The starting design is an 85-residue minibinder that sets two helices and their neighbouring loops against an MmcQ/YjbR family DNA-binding protein from Xanthomonadales. Every structure and binding verdict here is computed, and none is measured.

Target: MDQTTLHAWLDPLPGVSHDIKWQDDLVYMVAGKMFAVYCFQGKNHGQISFKVEETRFLELTDQPHVIPAPYMARAHWVSVLPSAAWSPAEFKKVLLHAYQLVRARLPKKTQRELGAN

Starting design: SALDLLTPEGRARFRRDLERFLGRPLSDEVLEAVFRLVKETIRMFTDDDEDDVYEYLSGGFDWEEFFEHIGSDIRREARRELRRQ

Backbone model:
Amino acid sequence: MDQTTLHAWLDPLPGVSHDIKWQDDLVYMVAGKMFAVYCFQGKNHGQISFKVEETRFLELTDQPHVIPAPYMARAHWVSVLPSAAWSPAEFKKVLLHAYQLVRARLPKKTQRELGAN
Amino acid sequence: SALDLLTPEGRARFRRDLERFLGRPLSDEVLEAVFRLVKETIRMFTDDDEDDVYEYLSGGFDWEEFFEHIGSDIRREARRELRRQ
Repeated sequence: MDQTTLHAWLDPLPGVSHDIKWQDDLVYMVAGKMFAVYCFQGKNHGQISFKVEETRFLELTDQPHVIPAPYMARAHWVSVLPSAAWSPAEFKKVLLHAYQLVRARLPKKTQRELGAN
Repeated sequence: SALDLLTPEGRARFRRDLERFLGRPLSDEVLEAVFRLVKETIRMFTDDDEDDVYEYLSGGFDWEEFFEHIGSDIRREARRELRRQ
């Protein structure tokens, strides 16, 4: 995984923006709400974190090398370690789903503005 | 003050852990400035309700790990407020 691949997948989605935060993190947001983080350097280099449904949190964190995201776990974020060896297709699926999950929790007016354009 | 929305115990923990992280005692003004940054950061990854942010922070939140992760933003905000004083 790299920044170029994530930009290609996520930047075209309605309302998506990204920013470099906290020195080491590429953060993806929809309407100011985070749905995905890629740590591109530093101590946690290669970790990809994303929002999941409460009902999927335990299933995912039962997998080897998939952990509750630090300080964000109670908001149902998981982190996939580089050692998990997930395929690009697996990442694309969960990241697009995280986008839809967070978008669906935005105020209805905001969701309409994203969908109407 | 945004700090007034924490419990007294939560406020004391926030002050203690932030002062430990920065290595110095801090004025209420610096605490408040840093807490506003923390609140905005937490709101980005939690659900939208402001009460959810305070409940989130009250439930055994790991300040040490959090400050270590966003530490550059925390230090920059603290330095900016210290210069105003």

On the binder's second helix, Met44 pairs its backbone with the target's Met34, and Phe45 lies among the target's Met34, Tyr71, Met72 and Trp77. The third helix meets target Arg74, while the fourth runs past target Trp22 and Tyr71. Below, replaced residues are always the binder's, and the residues they touch are the target's. The starting design is the first lead.

Problem. Binder loop residue Asp62 has no lasting contact, and fourth-helix Phe66 rests against Tyr71. True or false: glutamate in place of Asp62 and methionine in place of Phe66 would cost predicted binding.

Solution. False; predicted binding rises, and this becomes the current lead. Glu62 grazes Tyr71 and Met66 stays against it. Binder Glu65 now touches that tyrosine and hydrogen-bonds to its backbone, perhaps because flexible methionine leaves room.

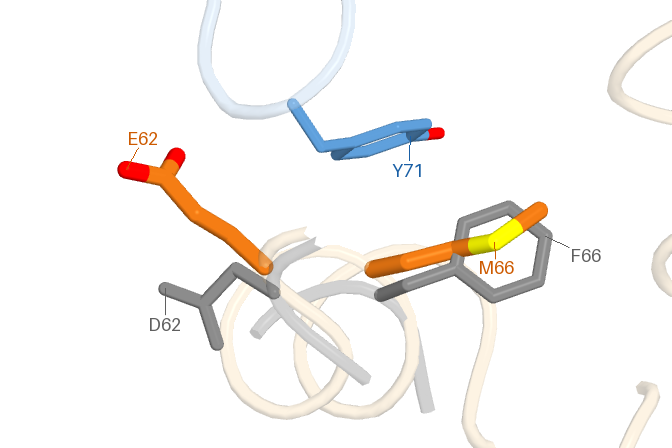
Glu62 and Met66 beside target Tyr71, with old side chains gray, new ones orange and target residues blue. Each close-up shows one of several predicted models, with close polar atoms joined by dashes; only those that persist from model to model count as bonds in the text.

Problem. Binder Tyr56 lies against Arg74 and Ala75, Glu65 against Pro70 and Tyr71, and both hydrogen-bond to Tyr71's backbone. Is predicted binding diminished with histidine in place of Tyr56 and arginine in place of Glu65?

Solution. No, it is undiminished, and the lead stays. His56 keeps Arg74 and Arg65 keeps Pro70. Their bonds to Tyr71 vanish, so these appear dispensable.

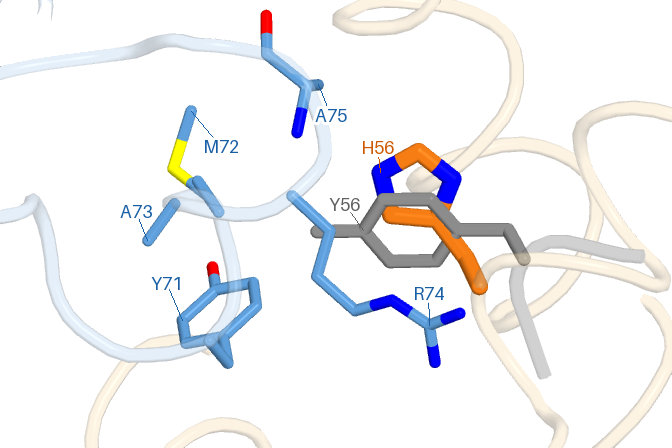
Histidine in place of Tyr56, near target Tyr71, Arg74 and Ala75.

Problem. Binder Met44 touches Lys21 and Met34, and Phe45 fills the hydrophobic pocket beside Trp77. Does tyrosine in place of Met44, with valine in place of Phe45, improve on the current lead?

Solution. No, predicted binding falls sharply. Tyr44 hydrogen-bonds to Lys21 and reaches Met29 but loses the backbone pairing with Met34, while Val45 touches only Met72 and Trp77. Either change could unseat the helix.

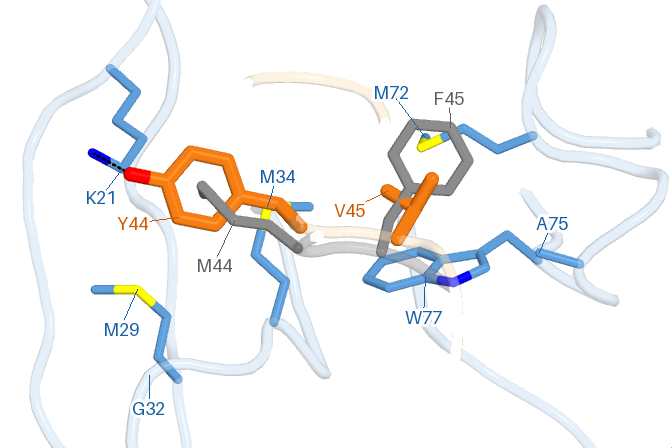
Tyr44 and Val45 near target Lys21, Met29, Met34 and Trp77.

Problem. Binder Glu55 and Tyr56 both make backbone hydrogen bonds to Arg74. Would alanine in place of Glu55 and phenylalanine in place of Tyr56 give a stronger or weaker candidate?

Solution. Neither; the prediction is equivalent, and the lead stays. Ala55 only brushes Arg74, but Phe56 holds both Arg74 and Ala75. The ring seems to matter more than its hydroxyl.

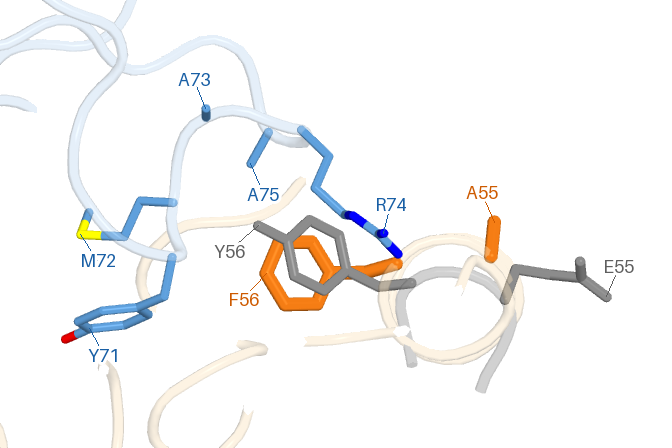
Ala55 and Phe56 near target Arg74 and Ala75.

Problem. Binder Phe45 occupies the pocket, and Glu68 forms a salt bridge with Lys43. Are serine in place of Phe45 and methionine in place of Glu68 tolerated without loss of predicted affinity?

Solution. No, much predicted affinity is lost, and the binder's placement is too uncertain to read contacts. Small, polar serine probably suits the greasy pocket poorly.

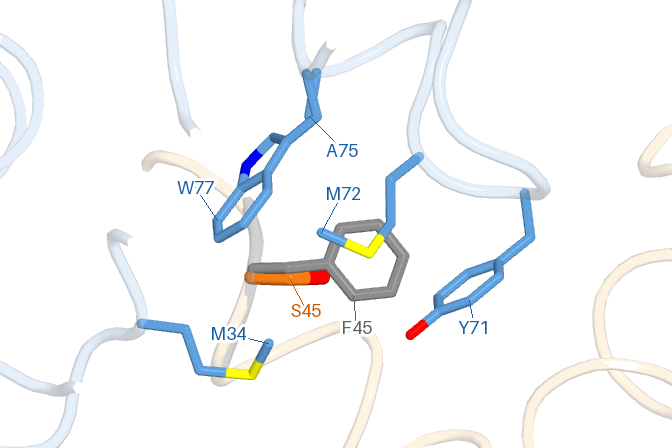
Serine in place of Phe45, with target Met34, Met72 and Trp77.

Problem. Binder Phe45 and Met66 both touch Tyr71. True or false: tyrosine in place of Phe45 and leucine in place of Met66 would cost predicted binding.

Solution. True, by a wide margin in the model. Leu66 still meets Tyr71, but Tyr45 picks up Trp22 and gives up side-chain contact with Ala75 and Trp77. The added hydroxyl may fit badly, though leucine could share the blame.

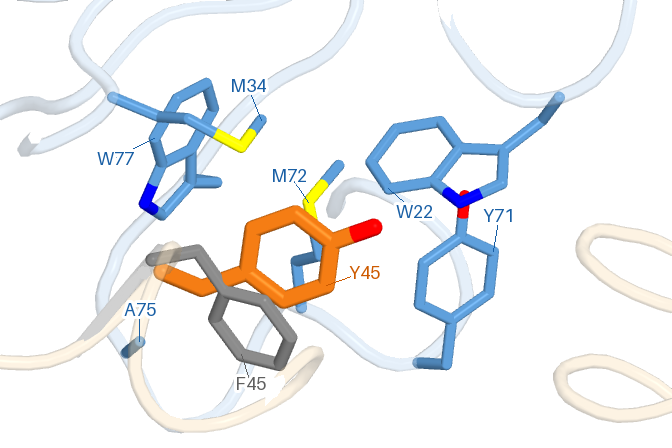
Tyrosine in place of Phe45, among target Trp22, Met34 and Trp77.

Problem. Binder Phe61, in a loop, joins Met66 against Tyr71. Is predicted binding diminished with tryptophan in place of Phe61 and valine in place of Met66?

Solution. Yes, greatly. Both newcomers hardly reach Tyr71. Tryptophan may be too bulky to settle there and valine too short.

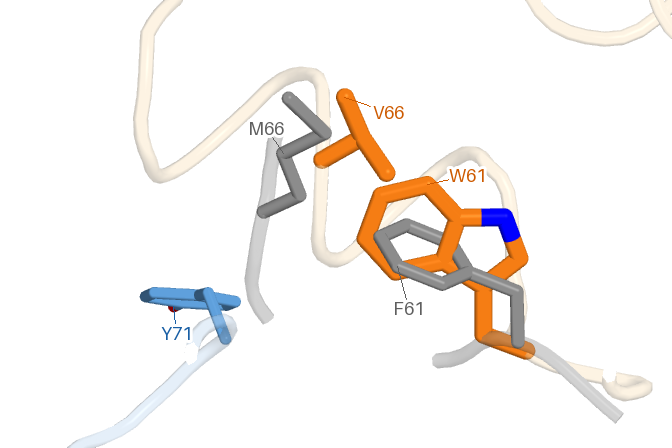
Trp61 and Val66 beside target Tyr71.

Problem. Binder Glu65 touches Pro70 and Tyr71, and Ile70 leans on Trp22. Is valine in place of Glu65, with tyrosine in place of Ile70, an improvement?

Solution. No, it is a large predicted setback. Val65 keeps only Tyr71. Tyr70 spans Trp22 and Tyr71, while binder His69 loses Trp22, suggesting that the new ring crowds its neighbour.

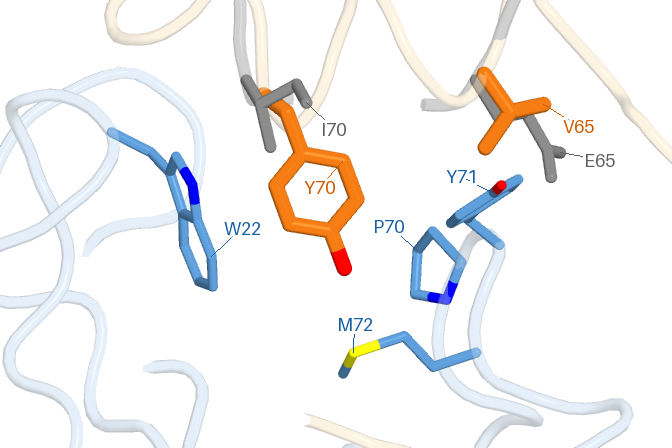
Val65 and Tyr70 near target Trp22, Pro70 and Tyr71.

Problem. Binder His69 sits against Trp22 and Tyr71, hydrogen-bonding to Asp25 and Tyr71, and Phe45 fills the pocket. Would leucine in place of Phe45 and tyrosine in place of His69 make a stronger or weaker candidate?

Solution. Far weaker, the prediction suggests. Leu45 keeps only Met34 and Met72. Tyr69 retains the aromatic contacts and adds Met72 but lacks histidine's hydrogen bonds. Both positions plausibly suffer.

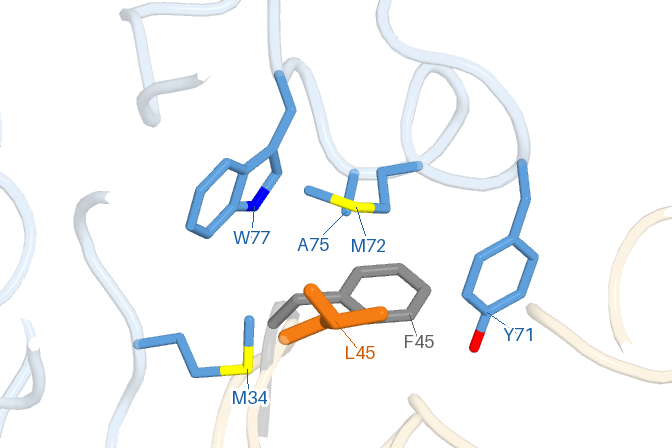
Leucine in place of Phe45, among target Met34, Met72 and Trp77.

Problem. Binder Ser72 touches Gln23, away from Phe45's pocket. Are alanine in place of Phe45 and leucine in place of Ser72 tolerated?

Solution. No, predicted affinity drops. Leu72 stays on Gln23, and Ala45 keeps Met34 and Trp77 but probably underfills the pocket. The loss is milder than in the valine or leucine steps at position 45, so size alone cannot explain these results.

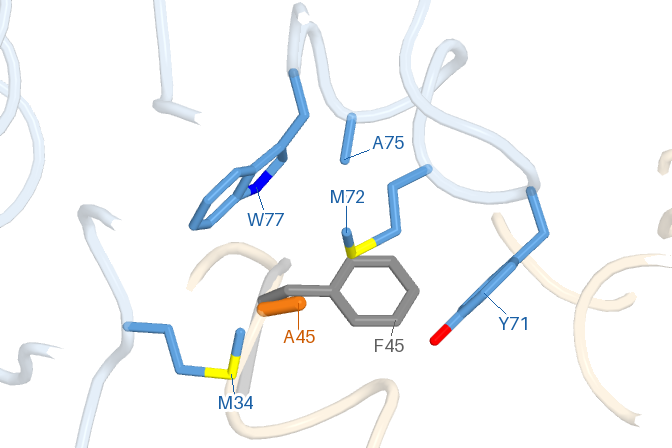
Alanine in place of Phe45, near target Met34 and Trp77.

Problem. Binder Thr41 just grazes Trp22, a helical turn from Phe45 in its pocket. True or false: valine in place of Thr41 and isoleucine in place of Phe45 would cost predicted binding.

Solution. False; predicted binding improves, and both replacements enter the current lead. Val41 settles against Trp22, a methyl probably suiting the indole better than a hydroxyl. Ile45 touches Met34, Met72 and Trp77 and adds a backbone hydrogen bond to Lys51, while binder Glu62 gains a salt bridge with Arg74. The credit cannot be divided.

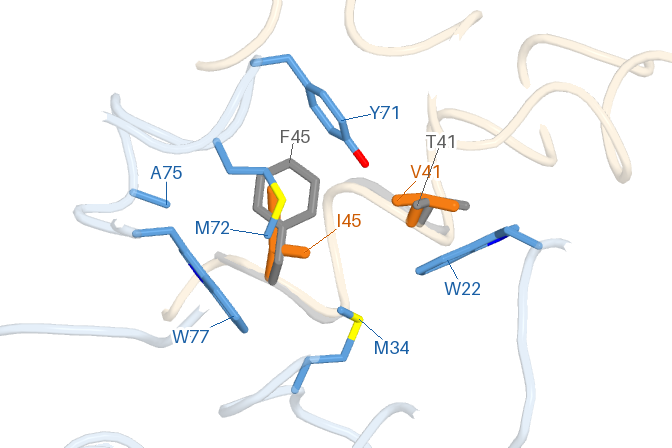
Val41 and Ile45 near target Trp22, Met34, Met72 and Trp77.

Problem. Binder loop residue Asp47 forms salt bridges with Lys51 and Arg105, and His69 bonds to Asp25 and Tyr71. Is predicted binding diminished with glycine in place of Asp47 and asparagine in place of His69?

Solution. Yes, severely. Gly47 has no charge to offer and merely skims Lys33. Asn69 bonds to target Asn44 and still touches Tyr71, but leaves Trp22 and Asp25. Either loss could be decisive.

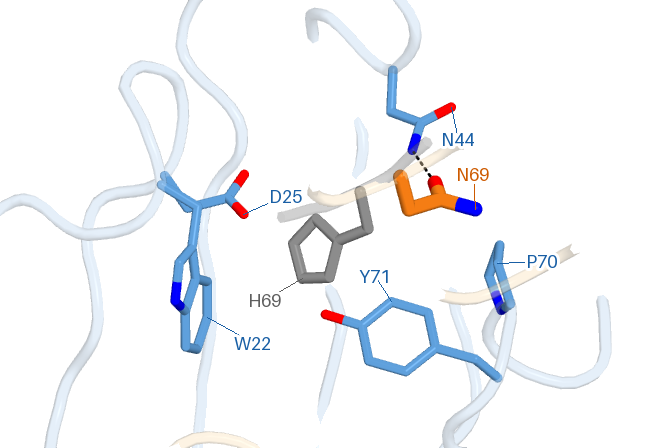
Asparagine in place of His69, near target Trp22, Asp25, Asn44 and Tyr71.

Problem. Binder His69 lies against Trp22 and Tyr71, whereas Leu82, further along the helix, makes no regular contact. Is asparagine in place of His69, with arginine in place of Leu82, an improvement?

Solution. No, the prediction is far poorer and gives no reliable arrangement. Losing histidine's ring is the likelier cause, although Arg82 might disturb the binder's own fold.

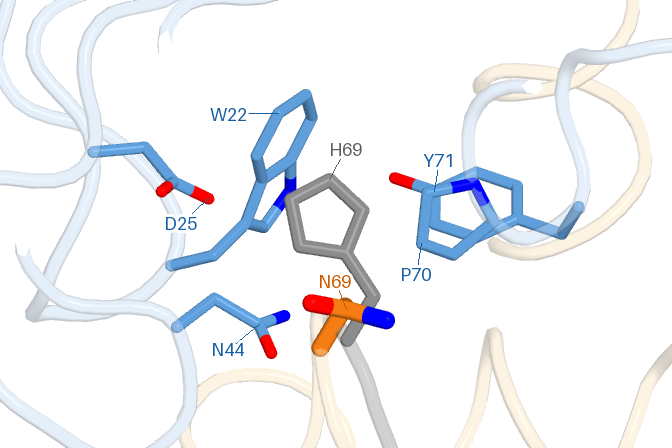
Asparagine in place of His69, with target Trp22, Asp25 and Tyr71.

Problem. Binder Asp48 makes a backbone hydrogen bond to Lys33, and Phe61 rests on Tyr71. Would alanine in place of Asp48 and tyrosine in place of Phe61 make a stronger or weaker candidate?

Solution. Much weaker, by prediction. Ala48 scarcely meets Lys33. Tyr61 bonds to Tyr71's backbone and lies against Arg74, apparently displacing binder Glu62, which loses both partners.

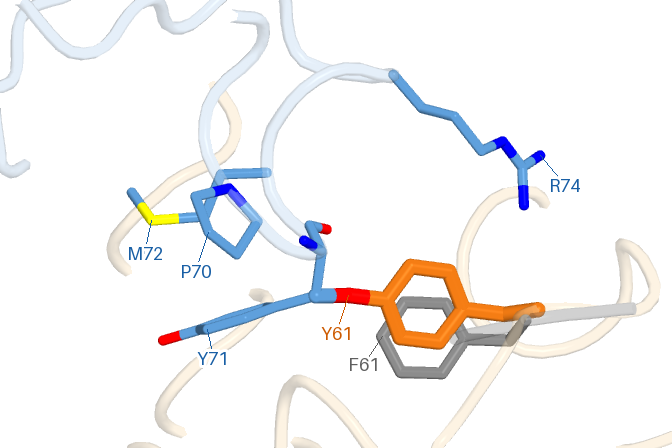
Tyrosine in place of Phe61, near target Tyr71 and Arg74.

Problem. Binder Tyr56 covers Arg74 and Ala75, and Ser72 lightly touches Trp22 and Gln23. Are asparagine in place of Tyr56 and aspartate in place of Ser72 tolerated?

Solution. No, predicted affinity falls steeply. Asp72 bonds to Gln23, but Asn56 retains only the backbone bond to Arg74. Since histidine and phenylalanine both served at position 56, the missing ring is a reasonable suspect.

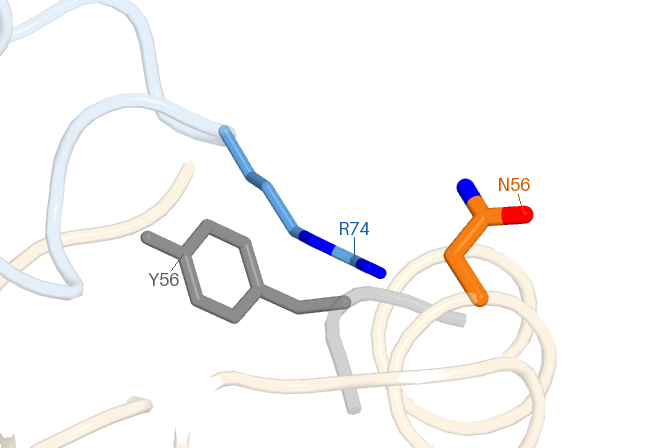
Asparagine in place of Tyr56 beside target Arg74, with the old binder laid onto the new pose.

Problem. Binder Ile45 sits among Met34, Met72 and Trp77, and Ile70 touches Trp22. True or false: phenylalanine in place of Ile45 and methionine in place of Ile70 would cost predicted binding.

Solution. True, predicted binding is lost. Phe45 regains Tyr71 and Ala75 but drops the Lys51 bond. Met70 keeps Trp22, yet binder Asp73 no longer hydrogen-bonds to it. These polar losses may outweigh the wider hydrophobic contact.

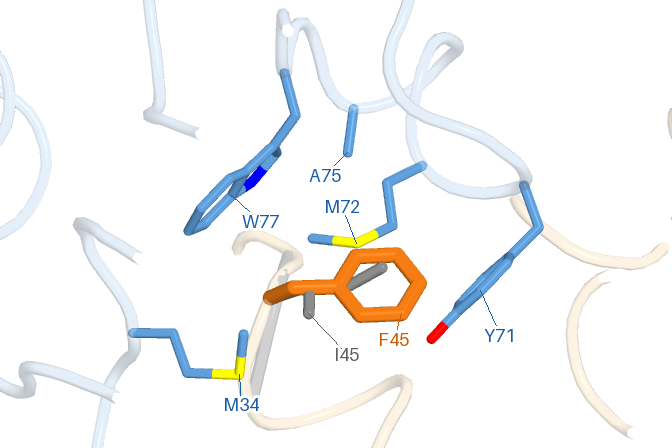
Phenylalanine in place of Ile45, among target Met34, Tyr71, Ala75 and Trp77.

Problem. Binder Met66 rests on Tyr71 and Ile70 on Trp22. Is predicted binding diminished with phenylalanine in place of Met66 and valine in place of Ile70?

Solution. No, it is about equal, and the lead stays. Each keeps its partner, and binder Glu62 takes over Glu65's bond to Tyr71's backbone. Valine, branched like isoleucine, seems sufficient.

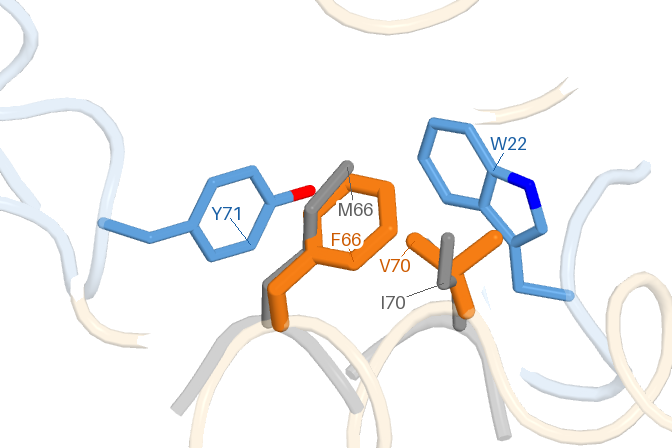
Phe66 and Val70 beside target Tyr71 and Trp22.

Problem. Binder Glu68 now only skirts Lys43, while Ile70 meets Trp22. Is glutamine in place of Glu68, with phenylalanine in place of Ile70, an improvement?

Solution. No, it is predicted to be far worse. Gln68 stays marginal. Phe70 reaches both Trp22 and Tyr71, while binder Phe61 and Glu62 lose Tyr71, again suggesting crowding.

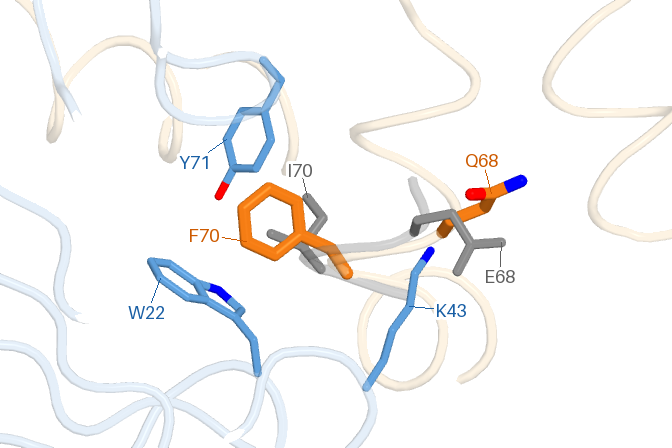
Gln68 and Phe70 near target Lys43, Trp22 and Tyr71.

Problem. Binder Val41 lies against Trp22, and Glu68 is loosely near Lys43. Would serine in place of Val41 and methionine in place of Glu68 make a stronger or weaker candidate?

Solution. Considerably weaker, the model suggests. Ser41 almost loses Trp22, and Met68 has no persistent partner. Lost hydrophobic contact is a plausible cause, but every step replacing Glu68 also fares badly, which its faint contact does not explain.

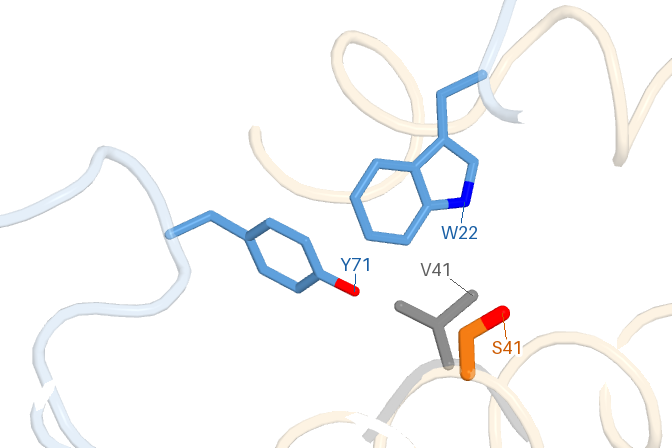
Serine in place of Val41, near target Trp22 and Tyr71.

The best design, with a confidently predicted interface, carries valine in place of Thr41, isoleucine in place of Phe45, glutamate in place of Asp62 and methionine in place of Phe66.

Final design: SALDLLTPEGRARFRRDLERFLGRPLSDEVLEAVFRLVKEVIRMITDDDEDDVYEYLSGGFEWEEMFEHIGSDIRREARRELRRQ

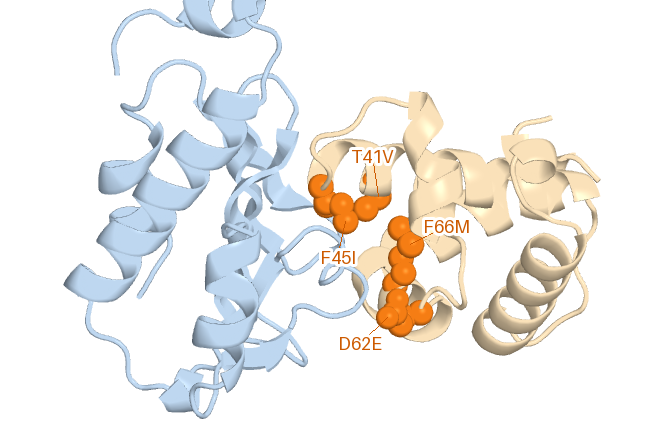
The final complex, with the target pale blue, the binder pale orange and side chains changed from the start as orange spheres.

Because replacements come in pairs, each preference is an inference. The predictions favor isoleucine at binder position 45, in the target's Met34, Met72 and Trp77 pocket, with Met44 pairing backbones beside it. Against target Trp22 they favor compact, branched hydrophobic residues: valine at 41 and isoleucine or valine at 70. Around target Tyr71 they favor phenylalanine at 61, methionine or phenylalanine at 66, and histidine at 69, which also bonds to target Asp25. Position 56 appears to need a ring against target Arg74, while binder Asp47 and Glu62 supply negative charge for target Lys51, Arg105 and Arg74.

The predictions disfavor designs with serine at 41 or 45, other tested residues in place of Ile45, larger rings at 61, aromatics at 70, or replacements of His69 or Glu68. On this target, keeping a close fit around Trp22 and Tyr71 appears to count for more than adding bulk or a new hydrogen bond.